# A nanobody against a death-on-curing family toxin

The target is a death-on-curing family toxin from a type II toxin-antitoxin system of Thermoactinomycetaceae. The site combines a largely hydrophobic helical surface with neighbouring strands and loops.

Target sequence: MGRDIRYLTVSEIVEIHMMIMRDYGEGEQAGVMFPDRLESASERPKAVFFEKELYPTIWDKAACLLQSIIQEHIFHNGNKRTGLACMEIFLMLNGYQFRMRNGDTEEFIVNIAMSSEYKGKEGVSNMSQVIQSFTIPISLNR

Starting nanobody sequence: DVQLVESGGGLVQPGGSLRLSCAASESIFRSRLMAWYRQGPGEQRELVAVIHRIGFALYADSVKGRFTISRDNAKNMVYLLMSNLRPEDTAVYYCNRDEDDPWGQGTQVTVSS

The predicted pose of the binder on its target:
Amino acid sequence: MGRDIRYLTVSEIVEIHMMIMRDYGEGEQAGVMFPDRLESASERPKAVFFEKELYPTIWDKAACLLQSIIQEHIFHNGNKRTGLACMEIFLMLNGYQFRMRNGDTEEFIVNIAMSSEYKGKEGVSNMSQVIQSFTIPISLNR
Amino acid sequence: DVQLVESGGGLVQPGGSLRLSCAASESIFRSRLMAWYRQGPGEQRELVAVIHRIGFALYADSVKGRFTISRDNAKNMVYLLMSNLRPEDTAVYYCNRDEDDPWGQGTQVTVSS
């Protein structure tokens, strides 16, 4: 089905962050640390250069959103868990669910923050492959 | 181990309201997504609403504005509040985390004058 992509807005990303900090924050400071980086992260999945999308697949878009939130230190705290939730909800809004075991997910998210393998544009490509391999469609019943 | 138990269905007049409940085991409920599906007579099962573990929800166009999904993570419960019900909402309603997992018995909703 050729459907338009549903992107997260800045306000939706902040809402997700506040939900995460309420449930998992344990007294740590919530909120936006760098508003300009938040704005950039929300727009990056839509990026076009010479009329071509830089992040053409849903997996590429999910990956670049996740990379931006984790690596750019957008929030005072909770960047890893906020990034994960934003990626999961972005996929959900576009008809997919991310299904990876919790321990493997934690390792993946930590590696995004720390490993050179997940830096830059090549890092987005590497993340996109992982995300695609662990994502399944939400609907279609028997 | 684990069961999904749907409840709260019944016979209601058009325009009425019902609140469905889903009790799930802790292992199923820890999933990132929980959803309500429905299957009308002679129809395929269709997704009605889905909710992320942090509370963010998505709805089928046919129920948007009339249905509200919610979850109580402390009680391992998912709910579907259905308002302004129509005859075409008549179906067996199921909750599940994944269409590939075993289904519960469902709960019948019948909207009839």
């Amino acid at each position: 089905m050729g459907r338009d992509i549903r992107y997260l807005t800045v306000s939706e990303i902040v809402e997700i962050h506040m939900m995460i900090m309420r449930d998992y924050g344990e007294g740590e400071q919530a909120g936006v640390m760098f508003p300009d980086r938040l704005e950039s992260a929300s727009e990056r999945p839509k990026a076009v250069f010479f009329e071509k999308e830089l992040y053409p697949t849903i997996w590429d878009k999910a990956a670049c959103l996740l990379q931006s939130i984790i690596q750019e230190h957008i929030f005072h705290n909770g960047n890893k868990r906020t990034g994960l939730a934003c990626m999961e909800i972005f996929l959900m809004l576009n008809g997919y669910q991310f299904r990876m075991r919790n321990g493997d997910t934690e390792e993946f998210i930590v590696n995004i923050a720390m490993s050179s393998e997940y830096k830059g544009k090549e890092g987005v490509s590497n993340m996109s492959q992982v995300i695609q391999s662990f994502t399944i469609p939400i609907s279609l019943n028997r | 181990d684990v069961q999904l138990v749907e409840s709260g269905g019944g016979l209601v007049q058009p325009g009425g309201s019902l609140r469905l409940s889903c009790a799930a085991s802790e292992s199923i409920f820890r999933s990132r997504l929980m959803a309500w599906y429905r299957q009308g007579p002679g129809e395929q099962r269709e997704l009605v609403a889905v909710i992320h573990r942090i509370g963010f929800a998505l709805y089928a166009d046919s129920v948007k504005g009339r249905f509200t999904i919610s979850r109580d993570n402390a009680k391992n419960m998912v709910y579907l509040l259905m308002s302004n019900l129509r005859p075409e909402d008549t179906a067996v309603y199921y909750c599940n985390r994944d269409e590939d997992d075993p289904w519960g018995q469902g709960t019948q909703v019948t909207v009839s004058s």

Numbering is sequential along each chain, not by an antibody scheme. All structures, and all verdicts on whether binding rises, falls or holds, come from computation rather than measurement. Substitutions are always in the binder, and each variant is built on the working design, the best so far.

## CDR1 and CDR2 against the helices

Problem: Binder Arg32 forms a salt bridge with target Glu88 and hydrogen bonds to Thr105 and the Met100 backbone. Binder His52 hydrogen bonds to Glu88 and rests on Ile89 and Met92. How does Arg32Asn/His52Tyr change affinity?

Solution: It is predicted to lower it greatly, and no reliable pose emerges. Losing a positive charge and crowding the space beside Glu88 could both contribute.

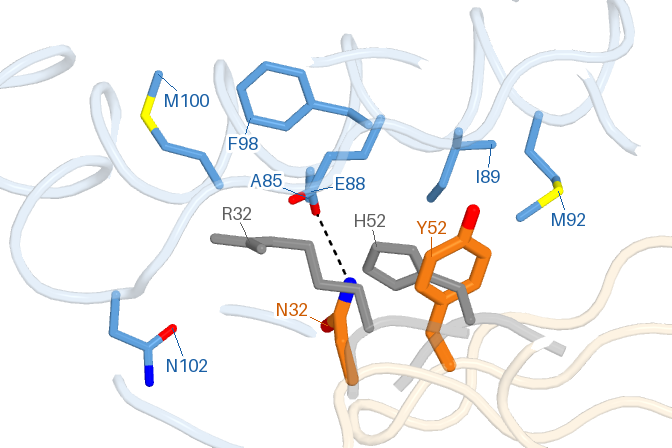
Arg32Asn/His52Tyr near target Glu88, Ile89 and Met92, with old side chains gray, new ones orange and target residues blue. Each close-up shows one of several predicted models, with close polar atoms joined by dashes; a bond that most other predictions lack is treated as absent in the text.

Problem: Binder Phe56 lies against target Ile89 and Leu93, while binder Ala57 grazes Met92. Does Phe56Leu/Ala57Leu enhance binding?

Solution: No, predicted binding drops sharply. Without a dependable pose, contacts cannot show which substitution is responsible.

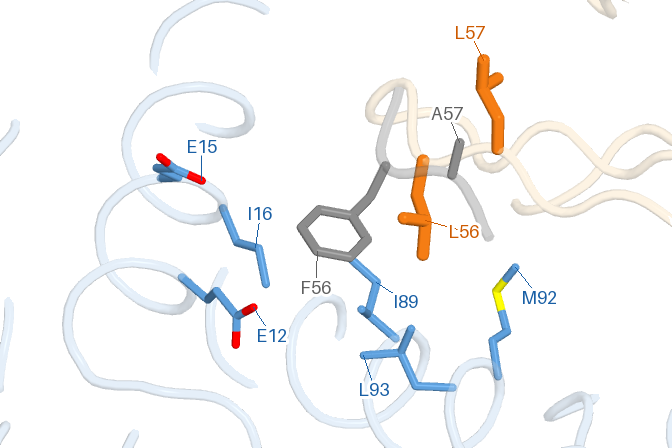
Phe56Leu/Ala57Leu near target Ile16, Ile89, Met92 and Leu93.

Problem: Binder Arg32 pairs with target Glu88, and binder Ile54 touches Ile16, Met19 and Ile89. Describe how Arg32Lys/Ile54Thr binds compared with the working design.

Solution: It is expected to bind about as well, and is not adopted. Lys32 keeps the salt bridge and reaches target Phe98, but loses arginine's hydrogen bonds. Thr54 touches target Met19 and Ile20. Conserving charge at 32 and a branched shape at 54 may explain the tolerance.

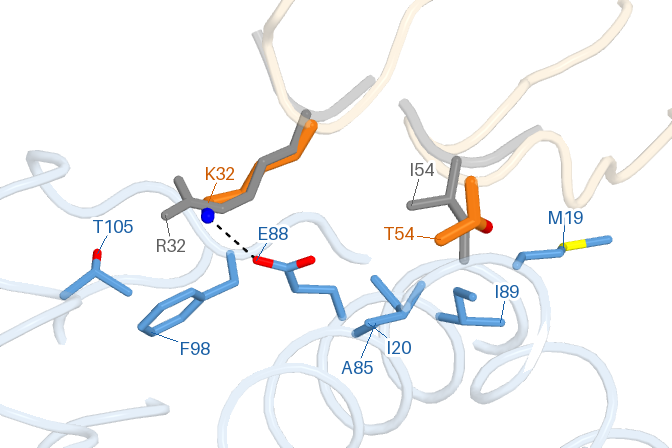
Arg32Lys/Ile54Thr with target Met19, Ile20, Glu88 and Phe98.

Problem: Binder His52 hydrogen bonds to target Glu88, and binder Phe56 covers Ile89 and Leu93. Does His52Tyr/Phe56Trp lose or gain affinity?

Solution: It loses heavily in the prediction, and its placement is uncertain. Both variants containing Tyr52 fare badly, suggesting limited room there, though neither isolates it.

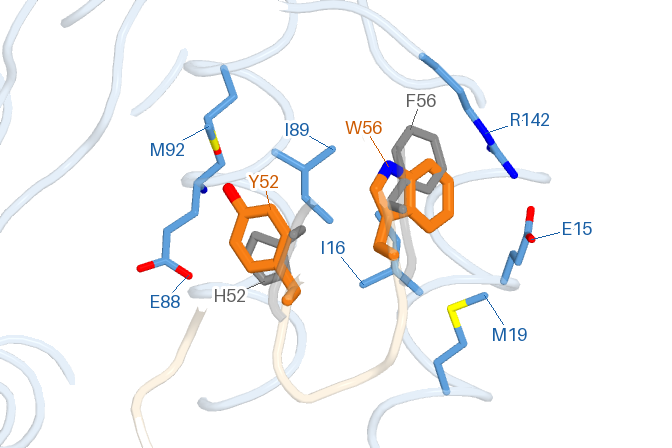
His52Tyr/Phe56Trp near target Ile16, Glu88, Ile89 and Met92.

## The hydrophobic patch and its borders

Problem: Binder Phe56 contacts target Ile89 and Leu93, and binder Asp98 in CDR3 forms a salt bridge with target Arg99. How does Phe56Ile/Asp98Ile change affinity?

Solution: Predicted affinity rises greatly, and this becomes the working design. The pose shifts, setting Ile56 against target Ile16, Met19 and Ile89, and Ile98 against target Gln97. Binder Asp100 takes over the bridge to Arg99, while binder Arg53 trades its Glu88 bridge for a hydrogen bond to Tyr24. Better hydrophobic fit is plausible, but neither substitution can claim sole credit.

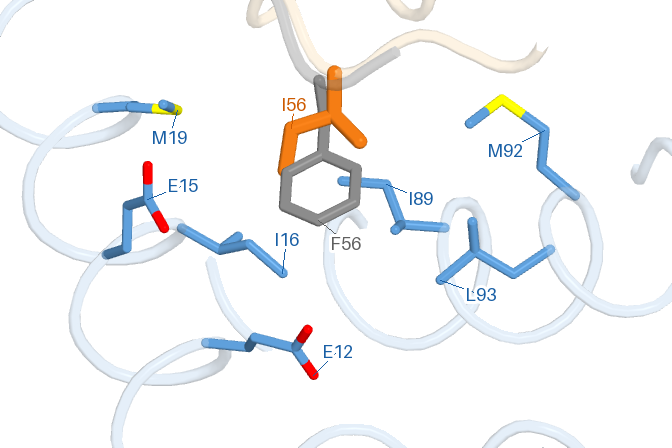
Phe56Ile with target Ile16, Met19, Ile89 and Leu93.

Problem: Binder Val50 only brushes target Met92 and Ile138, while binder Ile54 contacts Ile16, Met19, Ile20 and Ile89. Does Val50Tyr/Ile54Val enhance binding?

Solution: No, modelled binding is much weaker. Tyr50 presses on both neighbours and hydrogen bonds to the Met92 backbone, but Val54 retains only Met19 and Ile20. Threonine kept those same contacts at little apparent cost in an earlier design, so the bulky tyrosine may be the greater burden.

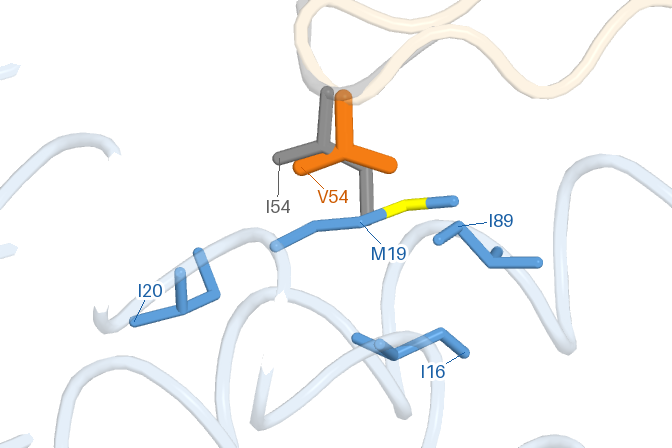
Ile54Val with target Ile16, Met19, Ile20 and Ile89.

Problem: Binder Leu58 touches target Met92, Leu93 and Leu140. Describe how Leu58Asp binds compared with the working design.

Solution: It is predicted to bind more tightly and is carried forward. Asp58 stays against Leu93 and Leu140 and adds a salt bridge to target Arg142. At this border of the patch, a complementary charge seems to serve better than more hydrophobic surface.

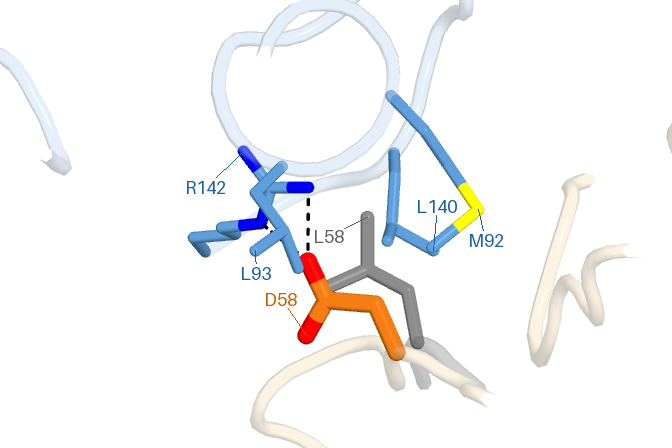
Leu58Asp with target Met92, Leu93, Leu140 and Arg142.

Problem: Binder Leu33 rests on target Met92 and Gln97, and binder Asp58 pairs with Arg142. Does Leu33Tyr/Asp58Asn lose or gain affinity?

Solution: It loses predicted affinity. Tyr33 hydrogen bonds to the backbone of target Glu88 and Phe98, and Asn58 to that of Met92, but the Arg142 bridge disappears. The new bonds apparently fail to repay the lost charge or the added bulk.

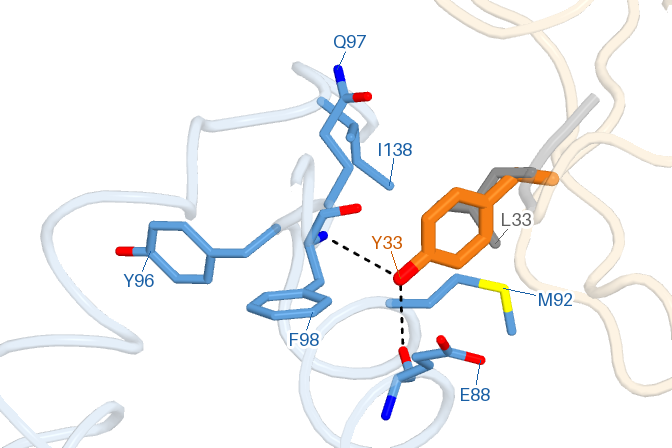
Leu33Tyr with target Glu88, Met92, Gln97 and Phe98.

## CDR3 and its neighbours

Problem: Binder Asp100 forms a salt bridge with target Arg99. How does Asp100Asn change affinity?

Solution: It probably leaves it about unchanged, and Asp100 stays. Asn100 makes no lasting target contact, so the bridge seems to contribute little, perhaps because water competes for both charges.

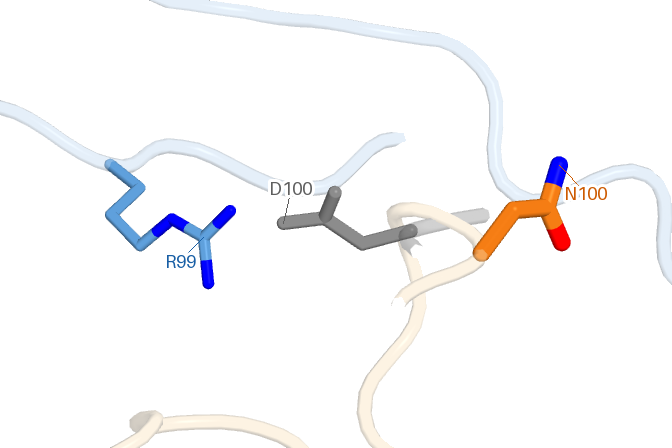
Asp100Asn near target Arg99.

Problem: Binder Leu33 contacts target Met92 and Gln97, while binder Glu99 has no stable partner on the target. Does Leu33Val/Glu99Ile enhance binding?

Solution: No, computed binding falls steeply. Val33 keeps both partners and Ile99 meets target Arg99, so the contacts do not explain the loss. Looser packing at 33 or removal of a negative charge near that arginine might.

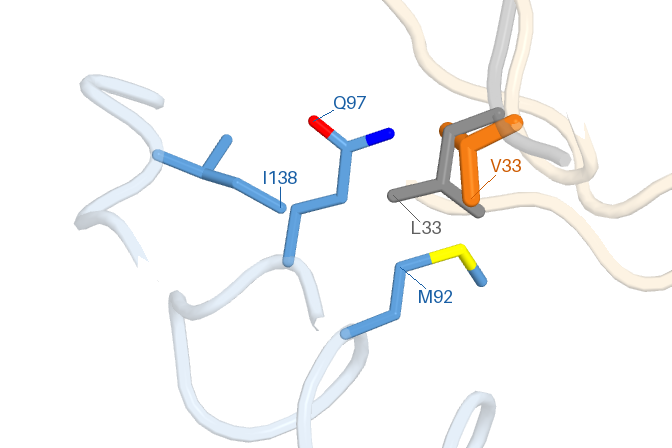
Leu33Val with target Met92, Gln97 and Ile138.

Problem: Back in CDR2, binder Ile56 sits against target Ile16, Met19 and Ile89. Describe how Ile56Leu binds compared with the working design.

Solution: It is expected to bind more weakly. Leu56 touches the same residues, so the difference may lie in shape: isoleucine branches closer to the backbone and could fit more snugly.

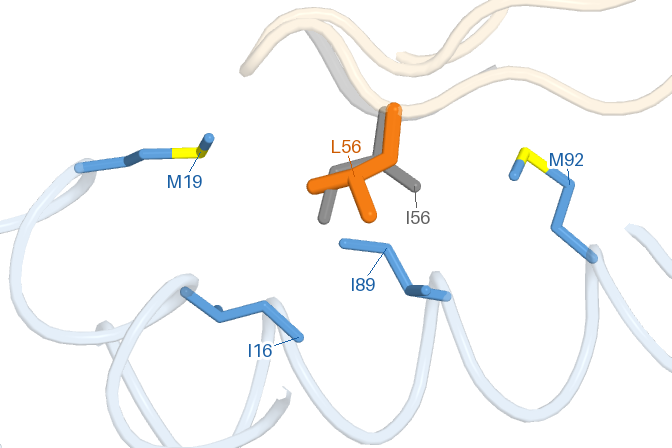
Ile56Leu with target Ile16, Met19, Ile89 and Met92.

Problem: Binder Ile98 now lies against target Gln97 and Ile138. Does Ile98Trp lose or gain affinity?

Solution: The prediction is a loss. Trp98 keeps Gln97 and reaches target Arg99 but gives up Ile138. A compact aliphatic side chain appears to suit this spot better than a broad ring.

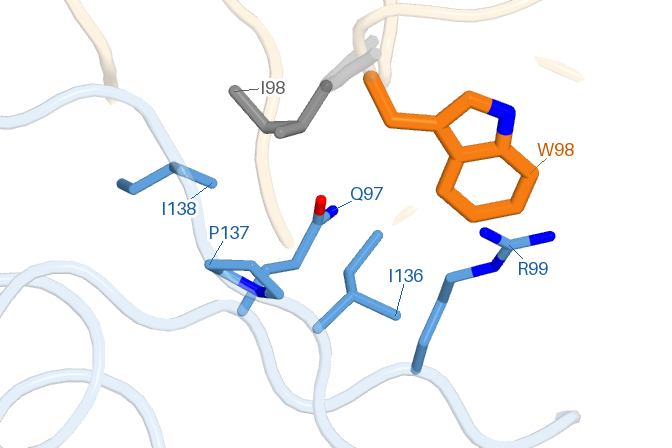
Ile98Trp with target Gln97, Arg99 and Ile138.

## Across the three loops

Problem: Neither binder Phe29 in CDR1 nor binder Arg97 in CDR3 touches the target consistently. How does Phe29Met/Arg97Met change affinity?

Solution: It probably raises it, and both substitutions join the working design. Met29 remains out of contact, and Met97 just grazes target Gln97 and Arg99. The pose shifts: binder Leu33 gains target Ile138, while binder Arg32 gives up its Glu88 bridge and approaches the like-charged Arg99. These contacts offer no clear explanation, so the benefit may be indirect, through loop shape.

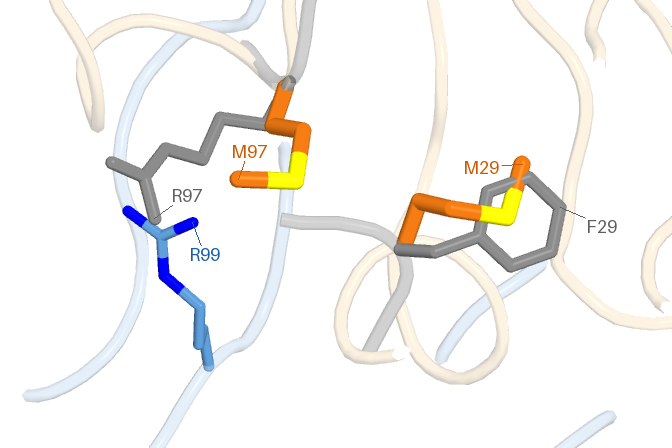
Phe29Met/Arg97Met with target Arg99.

Problem: Binder Leu33 touches target Met92, Gln97 and Ile138, and binder Ile54 touches Ile16, Met19, Ile20 and Ile89. Does Leu33Ser/Ile54Gln enhance binding?

Solution: No, predicted binding is far weaker. Ser33 barely reaches Gln97, and Gln54 keeps only Ile20. Placing polar side chains at both positions probably sacrifices too much hydrophobic packing.

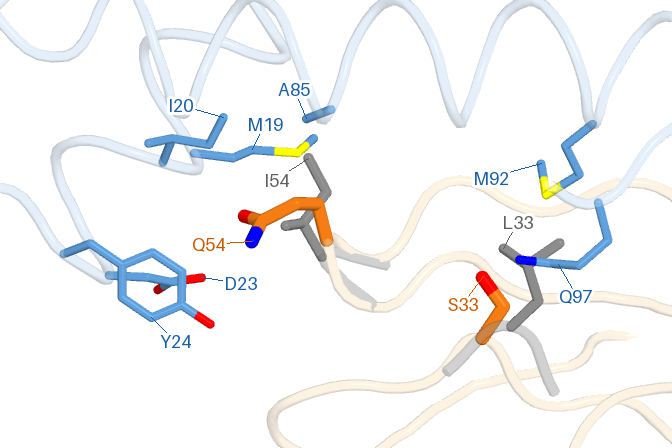
Leu33Ser/Ile54Gln with target Met19, Ile20, Met92 and Gln97.

Problem: Binder Ile51 lightly touches target Met92, and binder Asp100 pairs with target Arg99. Describe how Ile51Arg/Asp100Ser binds compared with the working design.

Solution: It binds more weakly in the model and is set aside. The pose shifts, Arg51 still only skims Met92, and Ser100 loses the bridge. Since asparagine was tolerated at 100 earlier, Arg51 is the likelier cause, though this variant does not isolate it.

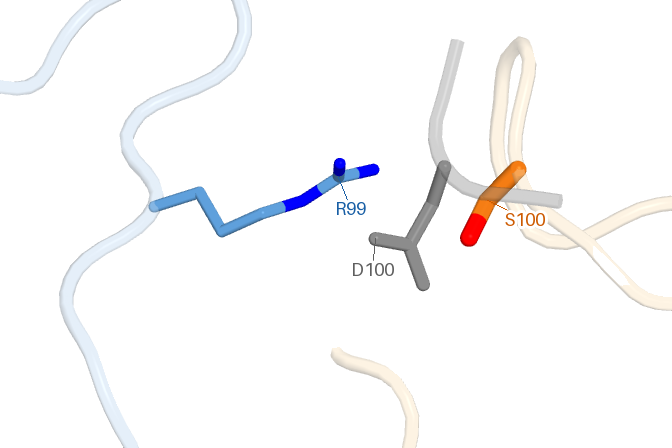
Asp100Ser near target Arg99.

## What this target wants from a binder

The best design carries Phe29Met/Phe56Ile/Leu58Asp/Arg97Met/Asp98Ile. It has a confidently modelled interface and is predicted to bind far better than the start.

Final sequence: DVQLVESGGGLVQPGGSLRLSCAASESIMRSRLMAWYRQGPGEQRELVAVIHRIGIADYADSVKGRFTISRDNAKNMVYLLMSNLRPEDTAVYYCNMIEDDPWGQGTQVTVSS

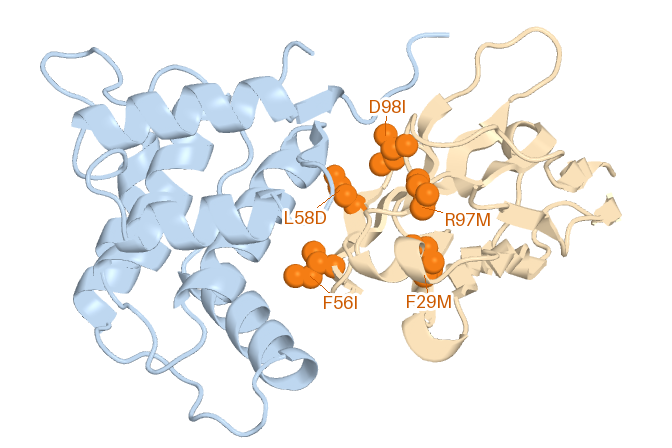
The final complex, with the target pale blue, the binder pale orange and side chains that differ from the start as orange spheres.

The predictions favor compact hydrophobic side chains on the helical patch: binder Ile54 and Ile56 over target Ile16, Met19 and Ile89. Binder Leu33 and Ile98 similarly cover target Gln97 and Ile138, with Leu33 also reaching Met92. Binder His52 and Arg53 supply polar partners for target Glu88.

At the border, the predictions favor aspartate over leucine at binder position 58, although its bridge to target Arg142 does not persist in the final pose. The charge at binder position 100 looks dispensable, and the methionines at 29 and 97 are supported only as a pair.

In the binder, the predictions discourage leucine at 56 and tryptophan at 98. Less directly, they discourage tyrosine at 50 or 52, arginine at 51, replacing Leu33, and making both 33 and 54 polar. Here, extra hydrogen bonds are no guarantee of better predicted binding, and side-chain shape appears to matter even when the contacts stay the same.